# Side-chain swaps in a minibinder against a Dabb family protein

The starting design is a helical minibinder of 92 residues, set against a Dabb family protein from Actinomycetospora. Every structure and outcome here is computed, and nothing has been measured.

Target sequence: MSVTHVVTFTWVEGTTPETVENIRARLQGWIDRGEGLDGLTAWHGGSDLGLAAGNAAFGVSATCVDRAAYVRYRDHPEHRAIISEHIAPHIATRSAVQFEHAS

Starting binder: GEQSEEELKEFLELFDQAIEWAEKADVDEELKEKFEKYRDKIEKRGKLNDSRIFDLLALYYRLVKYLEKNGLEEELKEAKAIYDELWEKYSI

A model of the two together, with the target as the first chain:
Amino acid sequence: MSVTHVVTFTWVEGTTPETVENIRARLQGWIDRGEGLDGLTAWHGGSDLGLAAGNAAFGVSATCVDRAAYVRYRDHPEHRAIISEHIAPHIATRSAVQFEHAS
Amino acid sequence: GEQSEEELKEFLELFDQAIEWAEKADVDEELKEKFEKYRDKIEKRGKLNDSRIFDLLALYYRLVKYLEKNGLEEELKEAKAIYDELWEKYSI
Repeated sequence: MSVTHVVTFTWVEGTTPETVENIRARLQGWIDRGEGLDGLTAWHGGSDLGLAAGNAAFGVSATCVDRAAYVRYRDHPEHRAIISEHIAPHIATRSAVQFEHAS
Repeated sequence: GEQSEEELKEFLELFDQAIEWAEKADVDEELKEKFEKYRDKIEKRGKLNDSRIFDLLALYYRLVKYLEKNGLEEELKEAKAIYDELWEKYSI
């Protein structure tokens, strides 16, 4: 059973578009290098498009072949560094889900 | 779930422990001041929100990196265990 992780964020007041673009680029760069991410089959991340009221500000979706691949993605050293150094200081709210599905 | 009074007390203790290590290790003044400032805000507010939880995660990451760089092995082991627990509970 594949595992898909979805997370959304809202940002603290004063977070600039430049900060958000830096976050997006760091995440995408990590994914594009791909070292140690065996079993990650899809990844998408970016800012909300503003198409509806009440939306979060930013979203990430990651699909893995199994729970072990998700844990490797979650605990990856670059993931920890990017989140802890560049994202966490700006988070106002976070909401997430992991669910199983067929491949 | 809802934050409990017990969880709030646990988070304040994590700040207090980090402040103690920051004083003992003579970390940069900015890091220590942030631990103190956010601890005071949480105590005054009387509850946690996501912003303060993720502030604590970020600050513990910085503390762990400082302790690694400076070879403070006993403090590092304890601080890293706290960071790992925060990461697993609140990871993205």

On the binder's third helix, Asp50 and Ser51 hydrogen-bond to the target's backbone along Ile91 to Arg94, while Phe54, Ala58 and Tyr61 lie against a stretch from target Ala81 to Arg94. On the fourth helix, Tyr83, Asp84 and Trp87 meet the target's helical surface around Asp75, Arg80 and Ser84. The tail, Ser91 and Ile92, reaches the target's strands.

Each variant is built on the working design, the best so far, and compared with it. Swaps always refer to the binder.

## p.Phe54Trp/p.Leu57Ile/p.Tyr61Arg/p.Ile92Leu

Phe54 rests on target Ala88, Ile91 and Arg94, and Tyr61 on target Ala81, Ser84 and Glu85. Leu57 grazes target Ser84, while Ile92 touches target His5, Val7 and Ile83. By the model, this variant is far less likely to bind. It has no reliable placement, so new contacts cannot be read, though reshaping several packing residues together may spoil the fit.

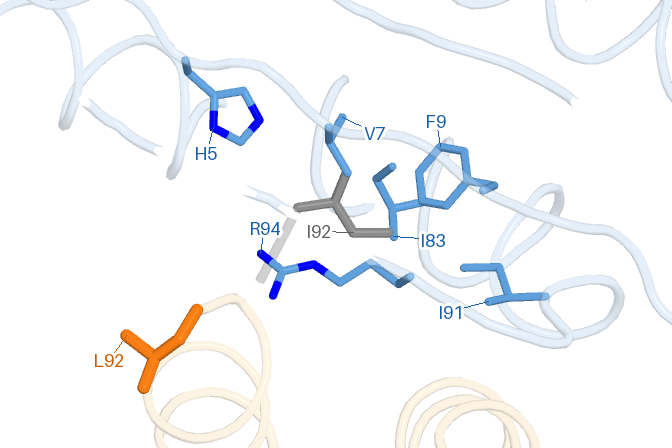
The p.Ile92Leu swap, overlaid on the earlier pose near target His5, Val7 and Ile83, with the old side chain gray, the new orange and target residues blue. These views use one predicted model apiece and draw its polar contacts as dashes; the text goes by what most predictions agree on, which may be fewer bonds.

## p.Phe54Tyr/p.Tyr61Asn/p.Asp84Glu/p.Ser91Arg

Alongside the aromatics at 54 and 61, these swaps alter Asp84, which forms a salt bridge with target Arg80, and Ser91, whose backbone bonds to target Arg94. The set is predicted to be strongly deleterious. Its docking is uncertain, and no single swap can be blamed.

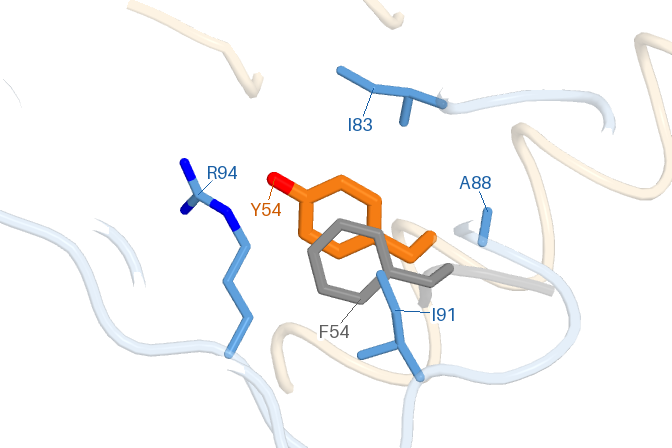
The p.Phe54Tyr swap with target Ala88, Ile91 and Arg94.

## p.Phe11Met/p.Arg45Glu/p.Asn49Ser

Phe11 in the first helix, Arg45 in the second and Asn49 in a loop make no lasting contact with the target. The variant is predicted to bind more tightly and becomes the working design. The replacements also stay off the target, so contacts do not explain the gain.

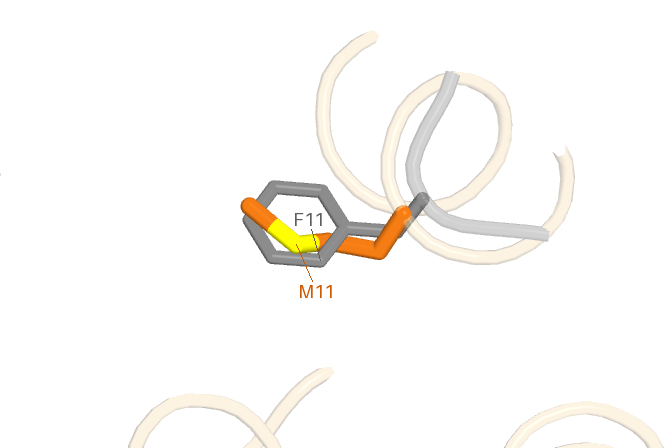
The p.Phe11Met swap, with no target residue close enough to draw.

## p.Phe54Gln/p.Leu57Phe/p.Trp87Tyr/p.Ile92Val

Besides Phe54 and the lightly touching Leu57, this changes Trp87, which lies on target Arg74, His79, Arg80 and Ile83 and hydrogen-bonds to target Asp75. Ile92 now also reaches target Phe9. The swaps are predicted to destabilize the complex severely. No dependable pose emerges; lost nonpolar surface at 54, 87 and 92 is one possible cause.

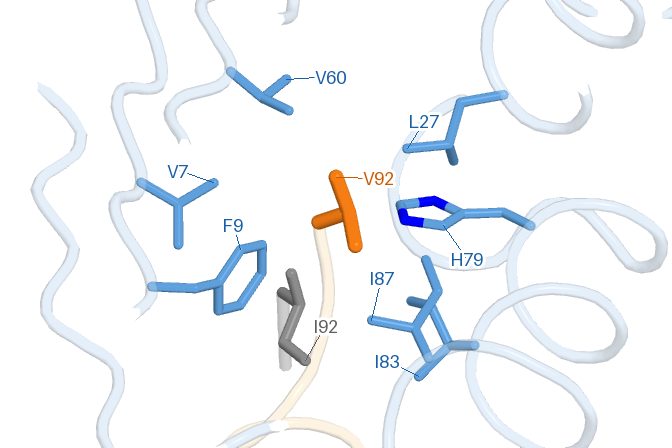
The p.Ile92Val swap with target Val7, Phe9 and Ile83.

## p.Phe54Trp/p.Asp55Leu/p.Tyr61Gln

Asp55 only brushes target Ala88 and Pro89, while Phe54 and Tyr61 pack along the same face of the third helix. Much weaker binding is predicted, again without a trustworthy pose. Like the earlier variants that replace Tyr61, this one also changes Phe54, so their effects cannot be separated.

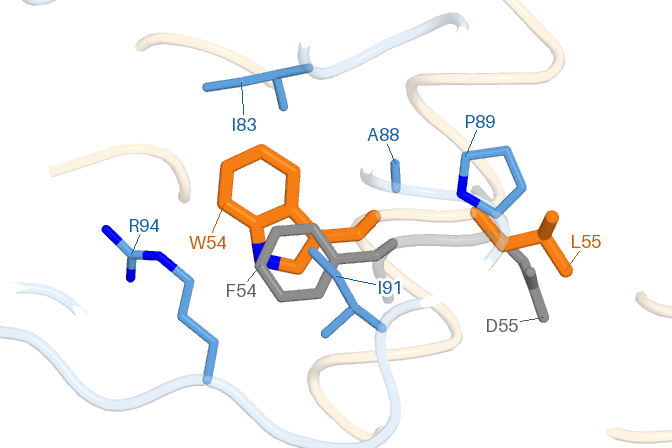
The p.Phe54Trp/p.Asp55Leu swaps with target Ala88, Pro89, Ile91 and Arg94.

## p.Ser51Ala

Ser51 shares a backbone-to-backbone hydrogen bond with target Ala92. Removing its hydroxyl is predicted to be neutral, and the working design stands. Alanine keeps that bond, which suggests that the main chain does the work here.

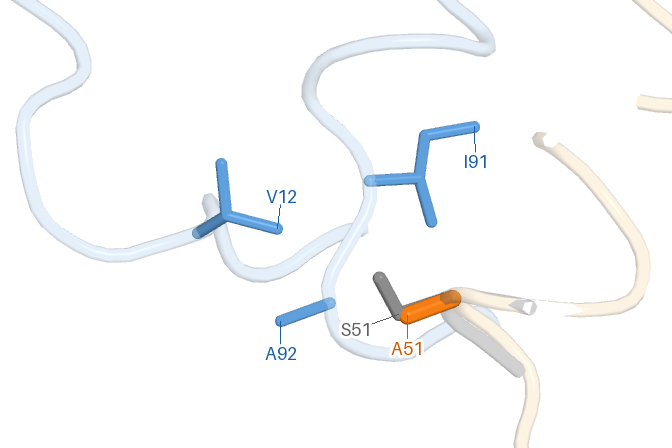
The p.Ser51Ala swap with target Val12, Ile91 and Ala92.

## p.Asp26Gly/p.Ser51Ala/p.Leu76Tyr/p.Ser91Pro

Asp26, in a loop, and Leu76, in the fourth helix, lie off the interface. Ser51 bonds to target Ala92, and Ser91 touches target Arg74 and bonds to target Arg94. The model makes this variant less likely to bind. Ala51 and Pro91 keep those contacts, leaving the loss unexplained; the distant swaps might disturb the binder's own fold.

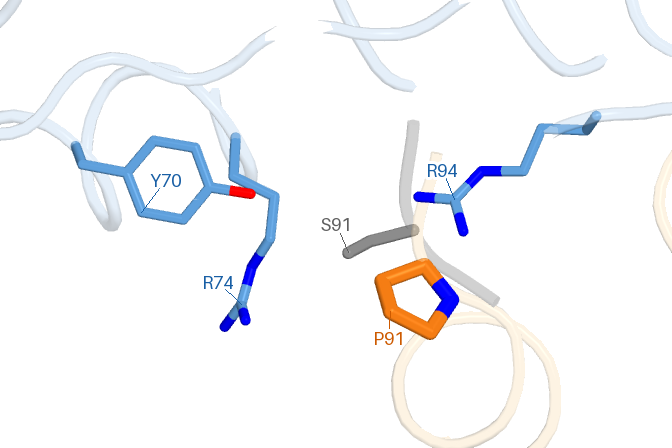
The p.Ser91Pro swap with target Tyr70, Arg74 and Arg94.

## p.Ser51Ala/p.Phe54Tyr/p.Leu56Ala/p.Ser91Pro

The same swaps at 51 and 91 now accompany changes to Phe54, on target Ala88, Ile91 and Arg94, and Leu56, which has no steady target partner. This combination is predicted to stabilize the complex, and it is carried forward.

Tyr54 keeps phenylalanine's partners. The backbone bond of Ile92 moves from target His5 to Arg94, while Trp87 loses contact with target His79 and the Arg74 backbone. Proline may steady the tail, but both Pro91 and Tyr54 also appear in poorer variants, and neither can take the credit alone.

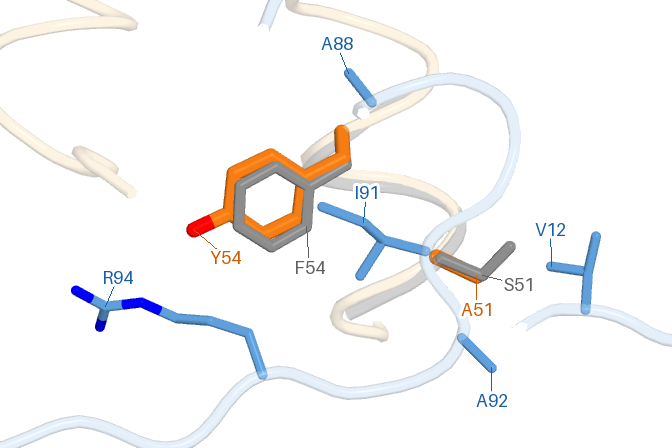
The p.Phe54Tyr/p.Ser51Ala swaps with target Ala88, Ile91, Ala92 and Arg94.

## p.Ala58Ser

Ala58 sits against target Pro89. With serine, predicted binding is essentially unchanged, so alanine stays. Ser58 keeps the contact and adds a hydrogen bond to the backbone of target Ser84, which may only repay the cost of taking a hydroxyl out of water.

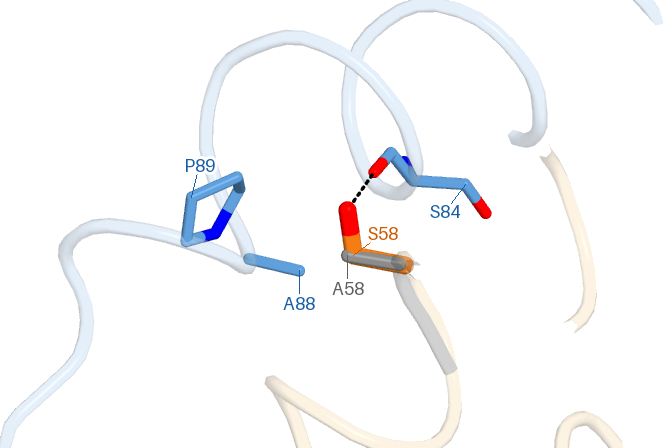
The p.Ala58Ser swap with target Ser84, Ala88 and Pro89.

## p.Tyr54Met/p.Asp55Lys/p.Pro91Ala/p.Ile92Leu

Tyr54 and Asp55 face the patch around target Ala88. Pro91 and Ile92 both bond to target Arg94, and rest on target Arg74 and on target Phe9 and Ile83, respectively. The changes are predicted to be deleterious.

Met54 and Lys55 keep their predecessors' partners, and Leu92 reaches more of the target, but Ala91 loses contact. A rearranged tail or the missing ring at 54 may outweigh the added packing.

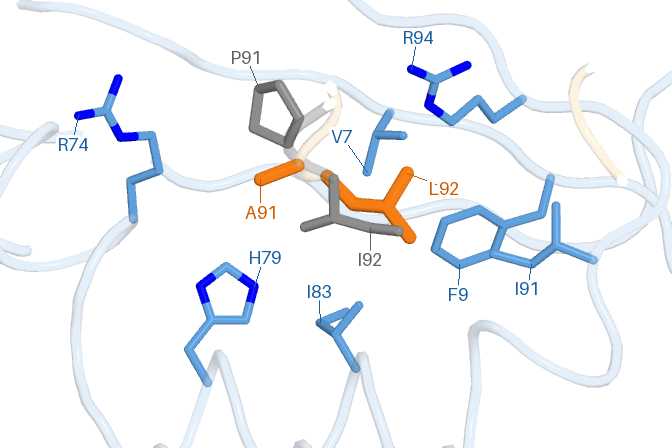
The p.Ile92Leu/p.Pro91Ala swaps with target Phe9, Arg74, Ile83 and Arg94.

## p.Ala51Val/p.Asp55Glu/p.Asp84Ser/p.Glu88Asp

Ala51 bonds to target Ala92, and Asp84 pairs with target Arg80. Asp55 is marginal, and Glu88 has no steady contact. This variant is much less likely to bind, by the model.

The bond at 51 and the salt bridge vanish, and Asp50 lets go of target Thr93 and Arg94. Asp88 also sits near the like-charged target Asp75. Branched valine may crowd the backbone pairing, with poorer electrostatics adding to the cost.

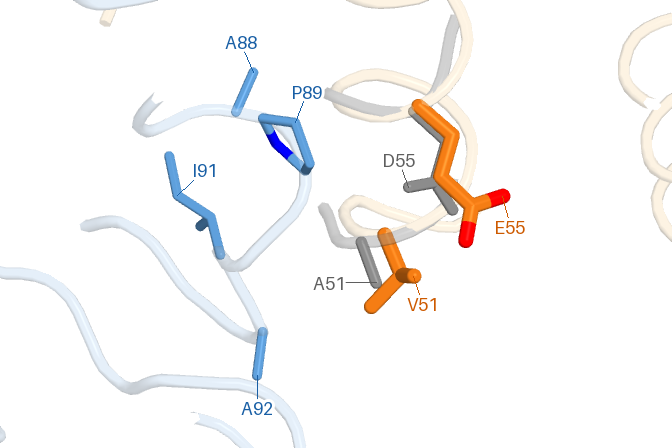
The p.Ala51Val/p.Asp55Glu swaps with target Ala88, Pro89, Ile91 and Ala92.

## p.Ala51Lys/p.Tyr54Trp/p.Tyr83Phe

Ala51 and Tyr54 sit by target Ala92 and Ile91, while Tyr83 packs against and hydrogen-bonds to target Ser84. The model predicts weaker binding.

Lys51 loses the backbone bond, Trp54 shifts from target Ala88 toward Ala92 and Thr93, and Phe83 has no hydroxyl to offer. Asp50 again detaches, suggesting that extra bulk at 51 or 54 pushes the helix off the target strand.

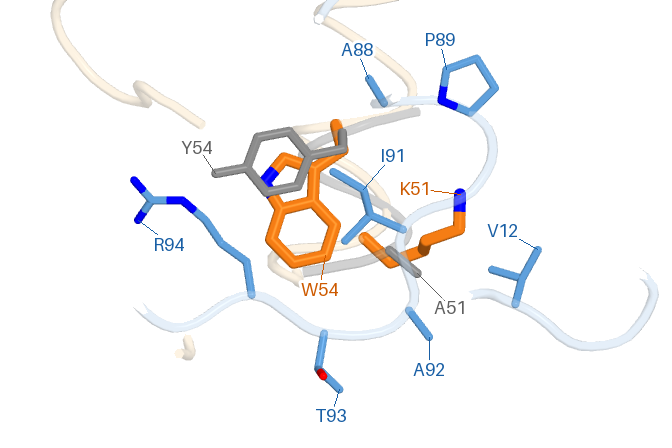
The p.Tyr54Trp/p.Ala51Lys swaps with target Ile91, Ala92, Thr93 and Arg94.

## p.Leu72Phe

Leu72 lies in a loop clear of the target. Phenylalanine is predicted to make no real difference and is not kept. It too stays off the interface, consistent with that result.

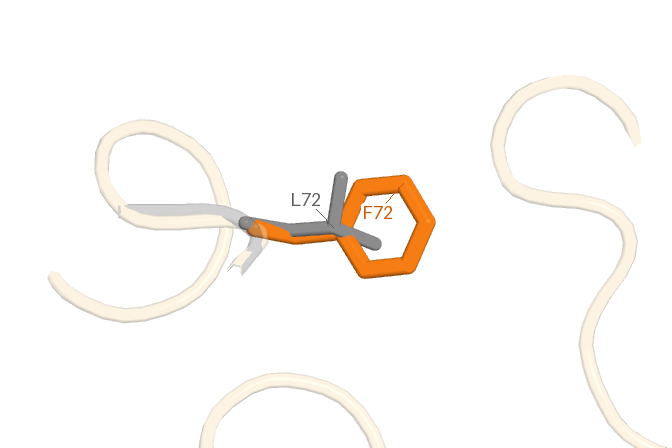
The p.Leu72Phe swap, with no target residue within drawing range.

## p.Asp50Glu/p.Trp87Thr/p.Ile92Ser

Asp50 holds target Thr93 and Arg94. Trp87 bonds to target Asp75 and covers target Arg80 and Ile83, and Ile92 rests on target Phe9 and Ile83. A large destabilization of the complex is predicted.

Glu50 keeps its contacts. Thr87 hydrogen-bonds to target Arg80 but gives up tryptophan's interactions, and Ser92 leaves target Phe9. New polar bonds probably cannot replace the lost hydrophobic packing.

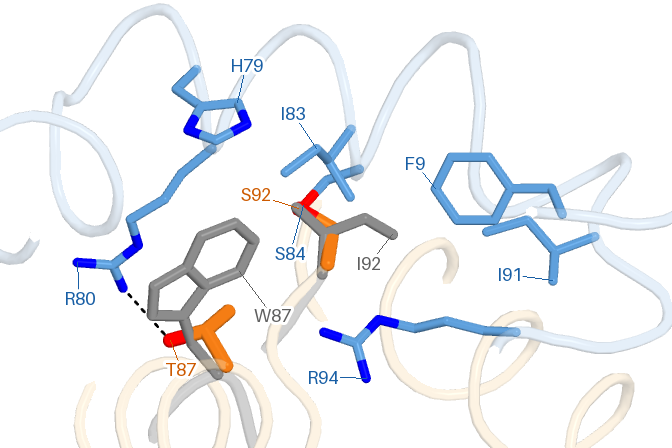
The p.Ile92Ser/p.Trp87Thr swaps with target Phe9, Arg80 and Ile83.

## p.Tyr54Ser/p.Tyr61Ala/p.Tyr83Lys

These tyrosines cover the target from Ala81 to Arg94, with Tyr61 and Tyr83 meeting at target Ser84. The variant is predicted to bind far more weakly.

Ser54 retains only target Ala88, while Ala61 and Lys83 scarcely reach the target. A salt bridge appears between binder Lys65 and target Glu85, but apparently cannot offset the missing rings.

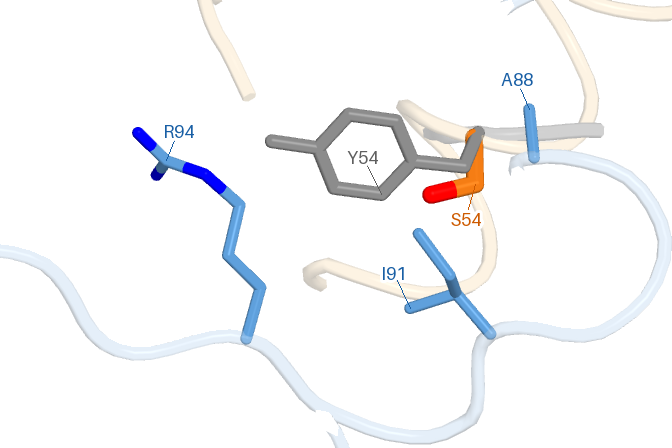
The p.Tyr54Ser swap with target Ala88, Ile91 and Arg94.

## p.Asp55Met

Asp55 skims target Ala88 and Pro89. Methionine is predicted to be beneficial and joins the working design. Met55 packs against target Pro89, whose nonpolar ring likely suits a flexible hydrophobic chain better than a charge. Lysine and glutamate gained no such packing, and the leucine variant's other swaps leave it impossible to judge.

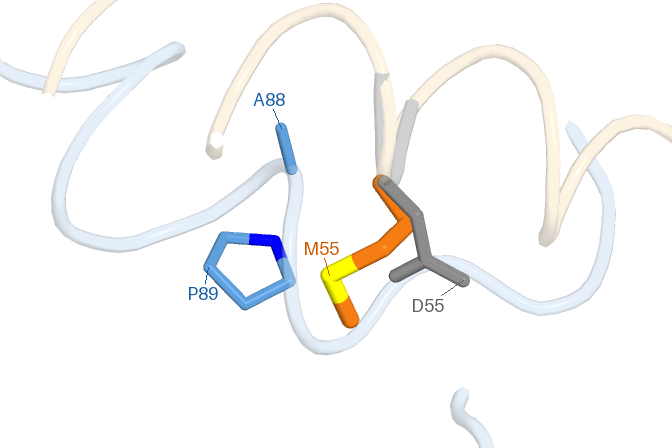
The p.Asp55Met swap with target Ala88 and Pro89.

## The final design and what the target wants

The best design carries p.Phe11Met/p.Arg45Glu/p.Asn49Ser/p.Ser51Ala/p.Phe54Tyr/p.Asp55Met/p.Leu56Ala/p.Ser91Pro. It has a confidently modelled interface and is predicted to bind far more tightly than the start.

Final binder: GEQSEEELKEMLELFDQAIEWAEKADVDEELKEKFEKYRDKIEKEGKLSDARIYMALALYYRLVKYLEKNGLEEELKEAKAIYDELWEKYPI

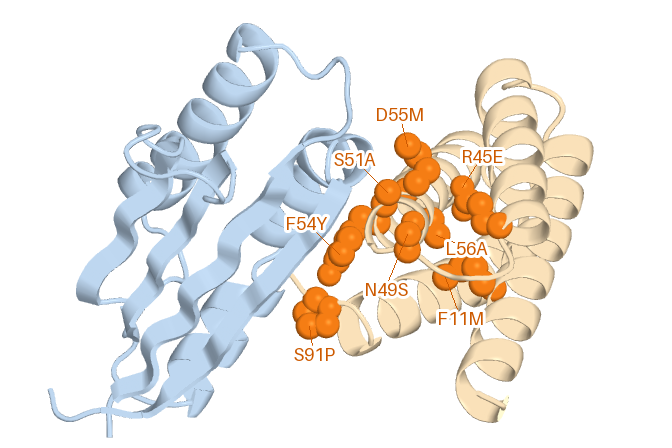
The final complex, with the target pale blue, the binder pale orange and side chains that differ from the start as orange spheres.

On the binder's third helix, the predictions favor Asp50 and a small residue at 51, preserving bonds to the target's backbone at Arg94 and Ala92. They favor tyrosine or phenylalanine at 54 over target Ile91, methionine at 55 and alanine or serine at 58 against target Pro89, and Tyr61 over target Ala81, Ser84 and Glu85.

Further along, they favor Tyr83 at target Ser84, Asp84 opposite target Arg80, and Trp87 spanning target Asp75 and Ile83. The tail does best with Pro91 and hydrophobic Ile92, bonded to target Arg94 and packed on target Phe9 and Ile83.

The predictions argue against bulk at 51, tryptophan at 54, small or polar replacements for the aromatics and Ile92, and added negative charge near target Asp75. These warnings all come from combined swaps, so they are less certain than the gain from Met55, which is seen on its own.